The target is a cupin from Polynucleobacter, possibly a single domain of a larger protein. The binder is a 116-residue nanobody (VHH), numbered sequentially along its chain rather than by an antibody scheme.

Target sequence: MKQDLFLKTLKESGYPEPVEVQQPANGHLDQHTHPFVVQALVLEGYIEIIIANTSQKYQVGDVFHLGFEQLHSERYGPQGVKYLASRKQLND

Starting nanobody sequence: QVQLQESGGGLVQAGGSLRLSCVASGRTDIISHMVWFRQAPGKERKFVAAIRGGRTNYAESVKGRFTISRDNAKNTVHLQMNSLKPEDTAVYYCHSGDDSGRNQYWGKGTQVTVSS

A model of the two together, with the target as the first chain:
Amino acid sequence: MKQDLFLKTLKESGYPEPVEVQQPANGHLDQHTHPFVVQALVLEGYIEIIIANTSQKYQVGDVFHLGFEQLHSERYGPQGVKYLASRKQLND
Amino acid sequence: QVQLQESGGGLVQAGGSLRLSCVASGRTDIISHMVWFRQAPGKERKFVAAIRGGRTNYAESVKGRFTISRDNAKNTVHLQMNSLKPEDTAVYYCHSGDDSGRNQYWGKGTQVTVSS
């Protein structure tokens, strides 16, 4: 997906302005969650998202989702990863 | 560096109640939300309840039976568990972190066993 289309899709879906996230080469984050739903577009490198022993790799142009308080871990490629992340809060 | 310690687990009959506590110690200024997860034998760890800035969220399976609350003065989060069922049997874990996931912490867990 191209960045312009991603940004348009976010606005149309009620997702907030995304932030740029950069993670280091060969880095990782252990199992954790976030108090928000995520939509993210990969701009550089790749990220591997691990959920319930299932791994998926997302590379440049790929979009990934994380649900509210979705338990996951992350691993990054030898060039790290850069992505645009929109973080949507849930109402009660 | 933050340490999380759960307490209050035990053995209880179906229909009973338990109150879990999670005490945070160390550099607690960076924690913005607290979450309870549970893990039944042979299953994946599953979301139970979360609290952030006075807002609470619950898994559908516990809604109306469990209540999460926070005592900011003691850096403690509680999970009041009422109308307990055998399927609530699990190790209950406290988790906390910031929005980035770079600062994230897990407790060692407390066992809850609900007998029929």

The site consists mostly of loops. The starting nanobody covers target residues D30 to F36, a stretch that mixes histidines with proline and phenylalanine, and a second patch formed by F68, E69 and L71. It uses both its CDRs and its framework to do so.

All structures and binding effects described here are computed, not measured. Each round makes substitutions in the template, the best nanobody so far, and is judged against it.

## Round 1: H33R/D99R

H33R/D99R is predicted to destabilize the complex severely. In the template, H33 of CDR1 rests on target P35, while D99 of CDR3 lies against target F36 and forms a backbone hydrogen bond to target H34. With long, positive arginines at both positions, the model cannot place the nanobody reliably. The substitutions share the blame, and both are dropped.

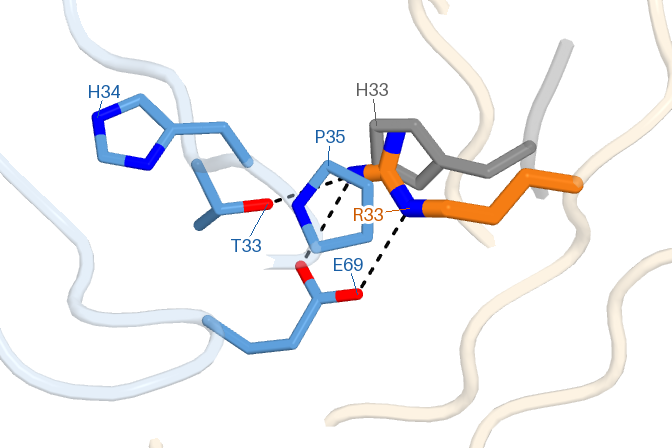
H33R near target T33, H34, P35 and E69, with the old side chain in gray, the new one in orange and target residues in blue. Only one of the repeated predictions is pictured each time, with dashes for its possible hydrogen bonds; the text goes by what most predictions agree on, which may be fewer bonds.

## Round 2: I31L/Q104R

With I31L/Q104R, the nanobody is more likely to bind, by the model. CDR1 position 31 makes no lasting contact with either side chain. In CDR3, R104 gives up glutamine's hydrogen bond to the backbone of target D30, but keeps target H32 and reaches target L29, which may suit arginine's long aliphatic stem. Other contacts shift too, and neither substitution can be credited alone. Both enter the template.

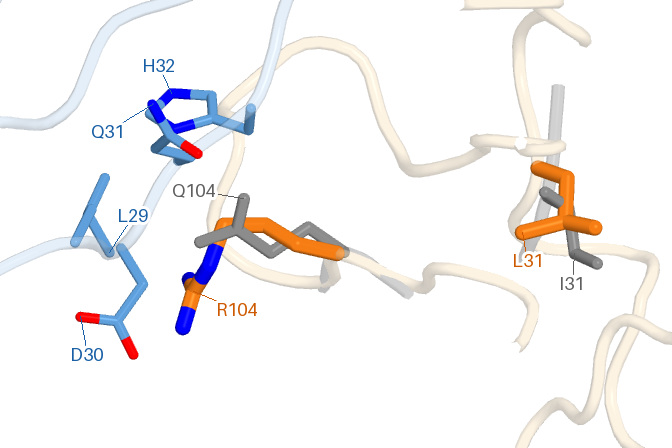
Q104R and I31L, with target L29, D30, Q31 and H32.

## Round 3: G101M/R104L

G101M/R104L makes binding far less likely, by the model. G101 of CDR3 only grazes target L29, H32 and H34, while the nanobody's R104 leans on the first two. The variant has no dependable docked position. Methionine may crowd the loop, or leucine may be a poor replacement for arginine. The template is unchanged.

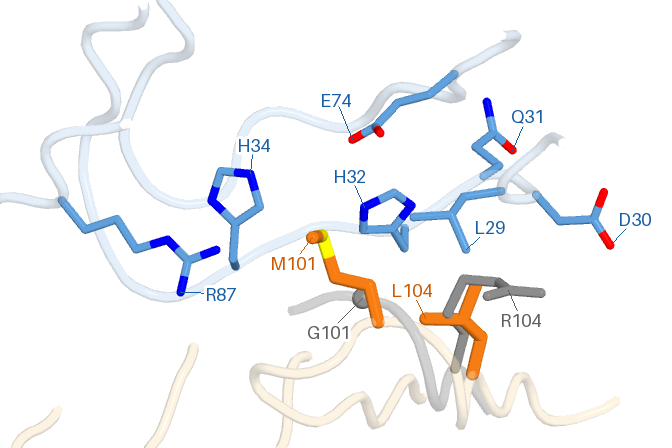
R104L and G101M among target L29, D30, H32, H34 and R87.

## Round 4: N103Y

N103Y is predicted to stabilize the complex. Neither asparagine nor tyrosine at this CDR3 position touches the target consistently, and the nanobody's H33 even loses its contact with target T33. The contacts do not explain the gain, although an effect on loop shape is possible. Y103 is carried forward.

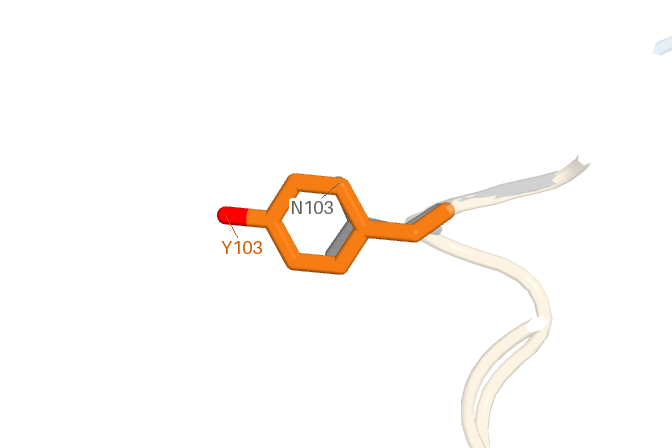
N103Y, with no target residue close enough to be drawn.

## Round 5: S100K

The model rates S100K as much less likely to bind. The small S100 of CDR3 skims target L29, H32, H34 and R87. Lysine brings a positive charge close to that arginine, so repulsion is the probable cause. Serine stays.

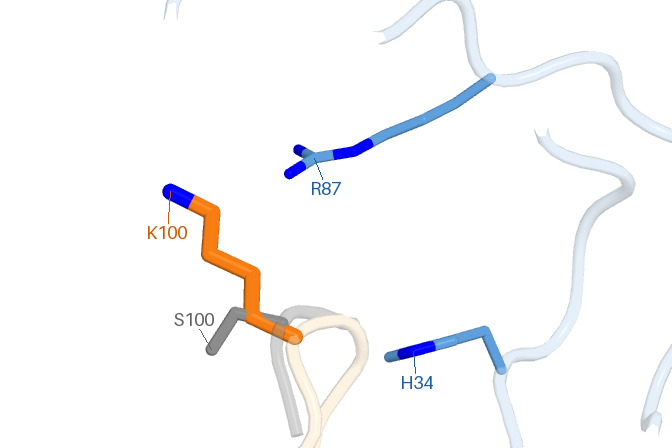
S100K beside target H34 and R87.

## Round 6: S32Q/G101N

A large predicted destabilization follows S32Q/G101N. In CDR1, S32 brushes target P35, whereas Q32 finds no stable partner. N101 settles against target L29, and the nanobody's R52 gains a salt bridge to target E69. However, the nanobody's H33 loses its contacts with target H34 and P35, along with the hydrogen bond it makes to E69 in the current template. That loss may outweigh the gains, and the pair is discarded.

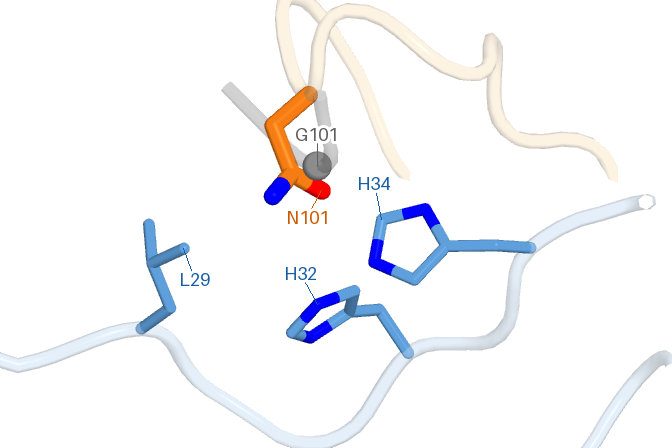
G101N with target L29, H32 and H34.

## Round 7: H33R

On its own, H33R is predicted to destabilize the complex greatly. Arginine keeps the contact with target P35, hydrogen bonds to target T33 and turns the hydrogen bond with target E69 into a salt bridge. Yet it no longer lies against target H34, and the nanobody's F37, A50 and H95 lose contacts with target L71, E69 and T33, respectively. The longer side chain seems to win its polar bonds at the expense of the surrounding fit. Histidine is retained.

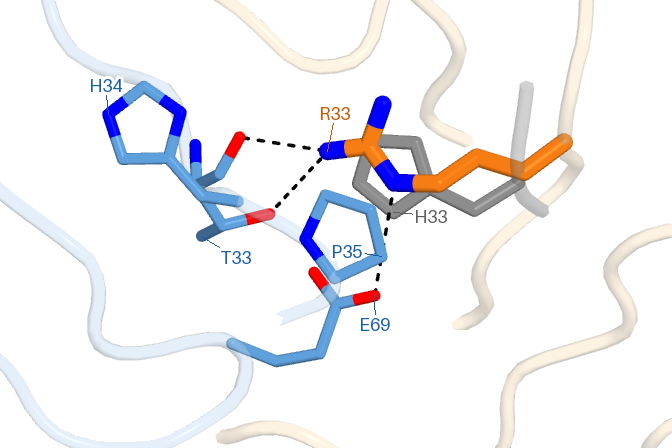
H33R next to target T33, H34, P35 and E69.

## Round 8: A50Y/G101M

A50Y/G101M leaves the nanobody far less likely to bind, by the model. A50 of CDR2 sits against target F68 and E69, where there may be little room for tyrosine, and methionine again replaces the glycine near target H32 and H34. No credible binding arrangement emerges. Either enlargement could be responsible, and neither is kept.

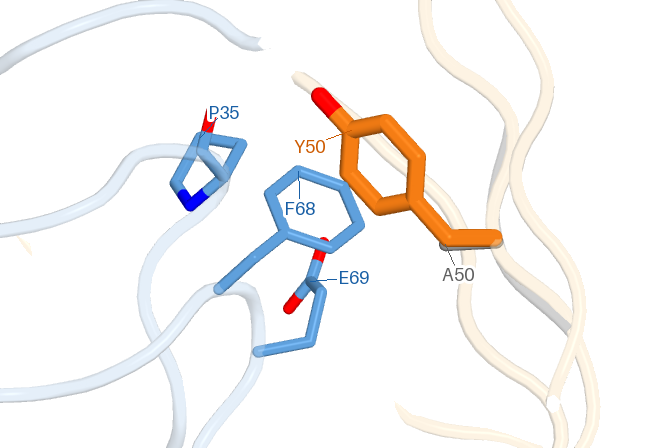
A50Y laid onto the template's pose, with target P35, F68 and E69.

## Round 9: D99I/G101L

For D99I/G101L, the prediction is a sharply destabilized complex. Branched, hydrophobic side chains replace both the aspartate that meets target H34 and F36 and the nearby glycine. The model can no longer settle on a pose, perhaps because CDR3 cannot keep its shape. The template stands.

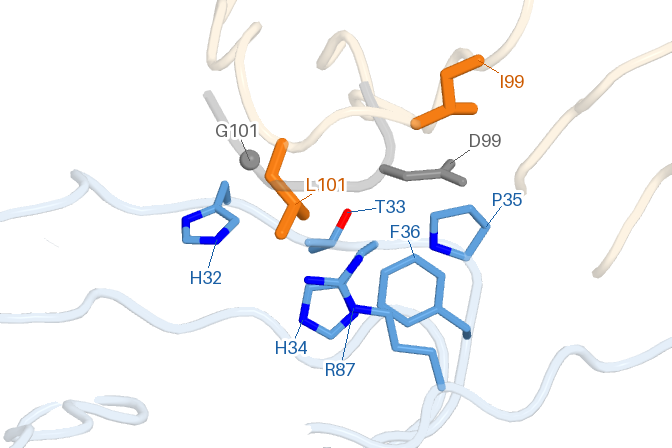
D99I and G101L near target H32, H34, P35, F36 and R87.

## Round 10: V35G/G101L

Binding becomes much less likely with V35G/G101L, according to the model. V35 of CDR1 has only glancing contact with target T33 and E69, but removing its side chain could loosen the nanobody's own fold. Leucine at 101 adds bulk where glycine has none. The placement of the variant is too uncertain to reveal new contacts, and it is set aside.

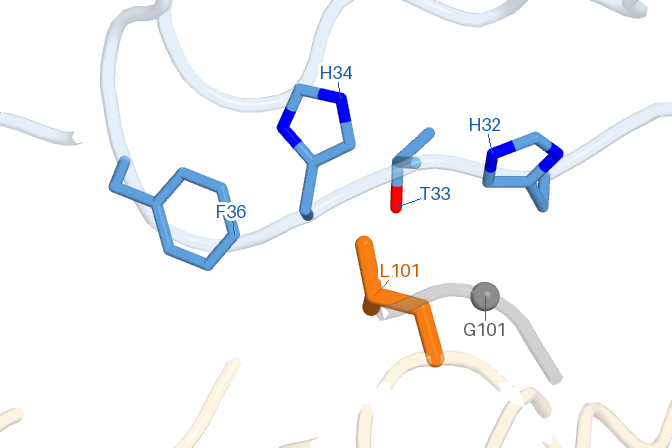
G101L beside target H32, T33, H34 and F36.

## Round 11: N57Y/R104H

N57Y/R104H is predicted to stabilize the complex. N57 of CDR2 touches only target F68. Tyrosine keeps that contact, extends to target L90 and D92, and hydrogen bonds to the L90 backbone, a good use of a broad ring with a polar tip. H104 preserves arginine's contacts with target L29 and H32. The added surface makes Y57 the likelier contributor, though it is not tested alone. Both substitutions join the template.

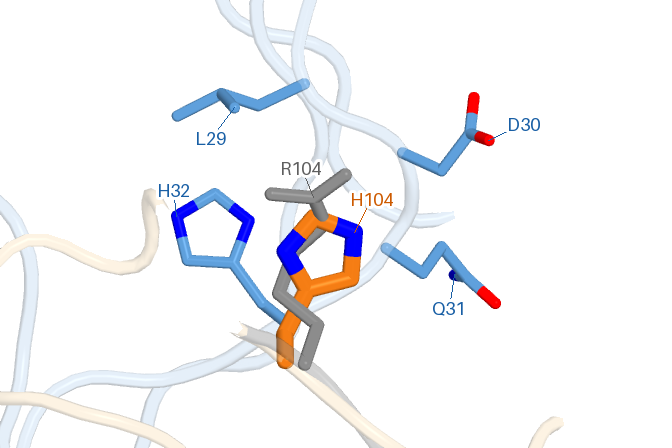
R104H with target L29, D30, Q31 and H32.

## Round 12: D99V

D99V makes the nanobody far less likely to bind, by the model. Valine touches target H34 and P35, but the backbone hydrogen bond to H34 and the contact with target F36 disappear. A side chain can influence a backbone bond by changing the loop's preferred conformation, which may be what happens here. The result agrees with the paired arginine and isoleucine variants, and D99 remains.

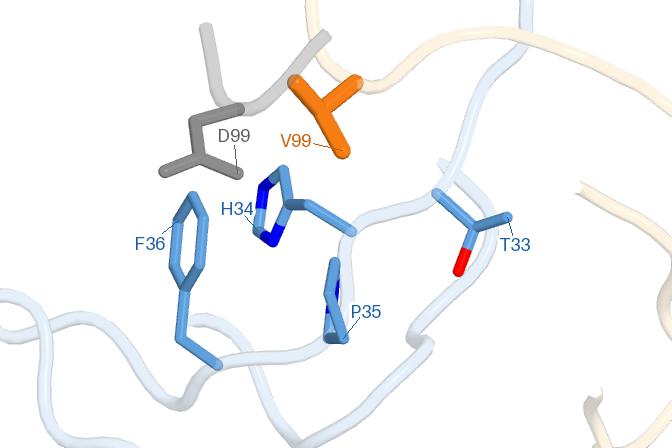
D99V against target T33, H34, P35 and F36.

## Round 13: Y57Q/S100Q

The pair Y57Q/S100Q is predicted to destabilize the complex. Q57 still meets target F68 and L90, but lacks tyrosine's contact with target D92 and its hydrogen bond to the L90 backbone. Q100 gains a hydrogen bond to target R87, which apparently does not compensate. Neither is adopted.

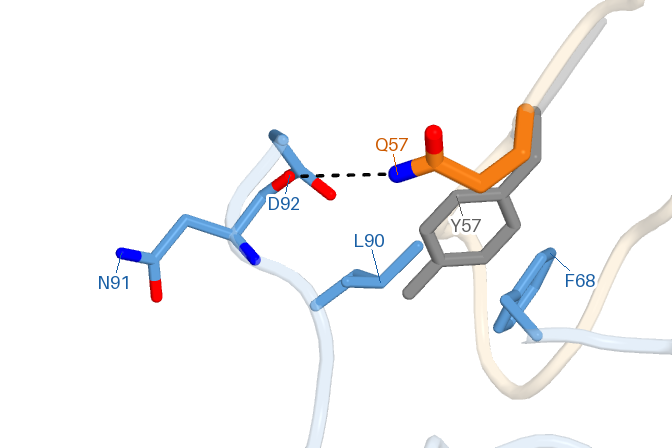
Y57Q near target F68, L90, N91 and D92.

## Round 14: H95T/S100Y

By the model, H95T/S100Y is less likely to bind. H95 of CDR3 nestles against target H32 and T33 and hydrogen bonds to the T33 backbone, while the shorter threonine holds none of these contacts. Y100 gains contact with target F36 and R87, but the nanobody's H104 slips away from target L29. Losing H95 is a plausible cause, though tyrosine may contribute. The template is kept.

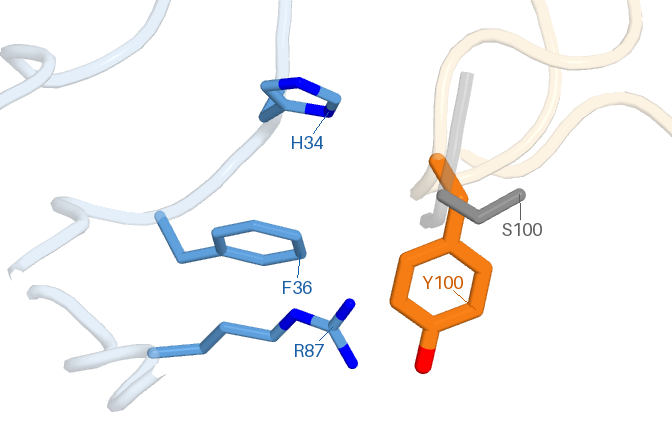
S100Y with target H34, F36 and R87.

## Round 15: Y57H/G101P

Y57H/G101P is expected to destabilize the complex markedly. H57 covers target F68, L90 and D92 as tyrosine does, but without the hydrogen bond to the L90 backbone. P101 presses on target H34, and CDR3 trades backbone hydrogen bonds: that from its D99 to target H34 is lost, and one from its S100 to target R87 appears. Rigid proline may be reshaping the loop. The pair is rejected.

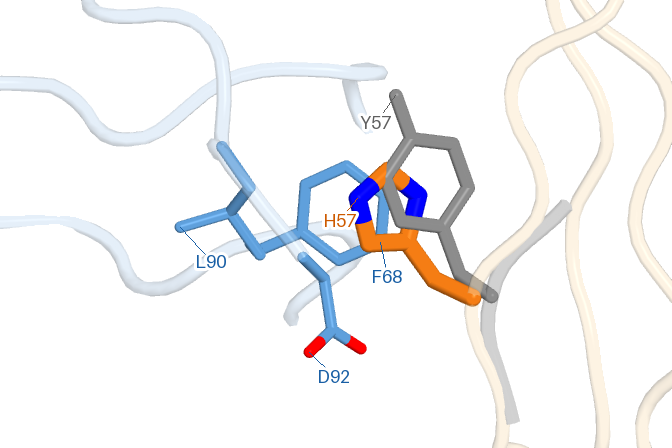
Y57H beside target F68, L90 and D92.

## Round 16: H33F

With H33F, binding is less likely, by the model. Phenylalanine preserves the ring contacts with target H34 and P35 but cannot hydrogen bond to target E69. The backbone bond from the nanobody's D99 to target H34 also goes. Taken with H33R, this suggests that the position needs both a compact ring and a polar group, so histidine stays.

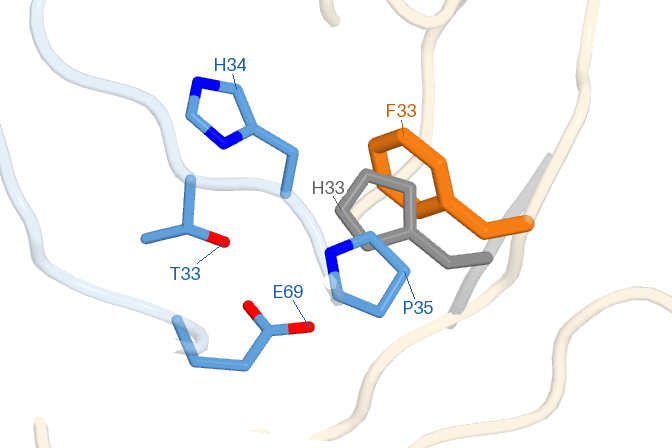
H33F among target T33, H34, P35 and E69.

## Round 17: S32T/S100D

S32T/S100D leaves the predicted stability of the complex about the same. T32 brushes target P35 just as serine does. D100 forms a salt bridge with target R87, the charge that K100 presumably clashed with, yet the pair brings no net gain. The cost of stripping water from the charges may offset their attraction. The template is unchanged.

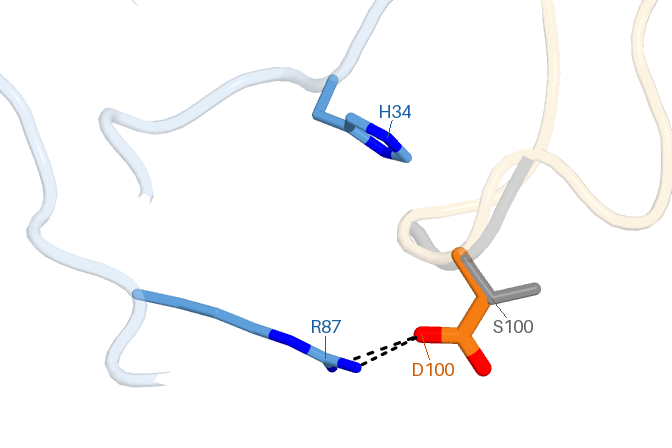
S100D next to target H34 and R87.

## The final design and what the target favors

The best design is the template from round 11, which differs from the start by I31L/N57Y/N103Y/Q104H. By the model, it is far more likely to bind than the starting nanobody, and its interface is predicted with confidence.

Final nanobody sequence: QVQLQESGGGLVQAGGSLRLSCVASGRTDILSHMVWFRQAPGKERKFVAAIRGGRTYYAESVKGRFTISRDNAKNTVHLQMNSLKPEDTAVYYCHSGDDSGRYHYWGKGTQVTVSS

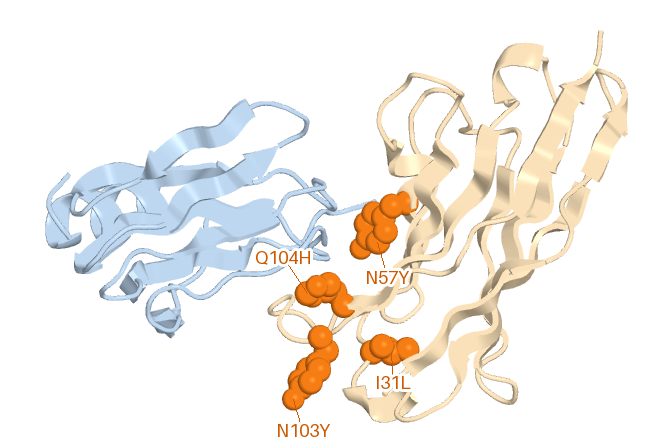
The whole final complex, with the target in pale blue, the nanobody in pale orange and the side chains that differ from the start as orange spheres.

The predictions favor a close fit along the target loop from L29 to F36, with hydrogen bonds to its backbone. The nanobody's H95, D99 and W106 supply these bonds, to target T33, H34 and Q31, respectively. Its H33 combines a ring against target H34 and P35 with a hydrogen bond to target E69. At position 104, histidine or arginine can cover target L29 and H32.

On the second patch, the nanobody's F37 and W106 provide aromatic surface for target L71, while its F47 and small A50 meet target E69. Tyrosine is favored at 57, where it spans target F68, L90 and D92 and bonds to the L90 backbone. L31 and Y103 are worth keeping, although neither has a steady contact.

The predictions argue against replacing the nanobody's H33 or D99, and against a positive charge at 100 near target R87, where serine or aspartate fits. Glycine is the safest choice at 101: every variant that replaces it fares much worse, though always alongside a second substitution. A new salt bridge or hydrophobic contact is not enough to improve predicted binding here, particularly when it comes at the cost of the existing fit.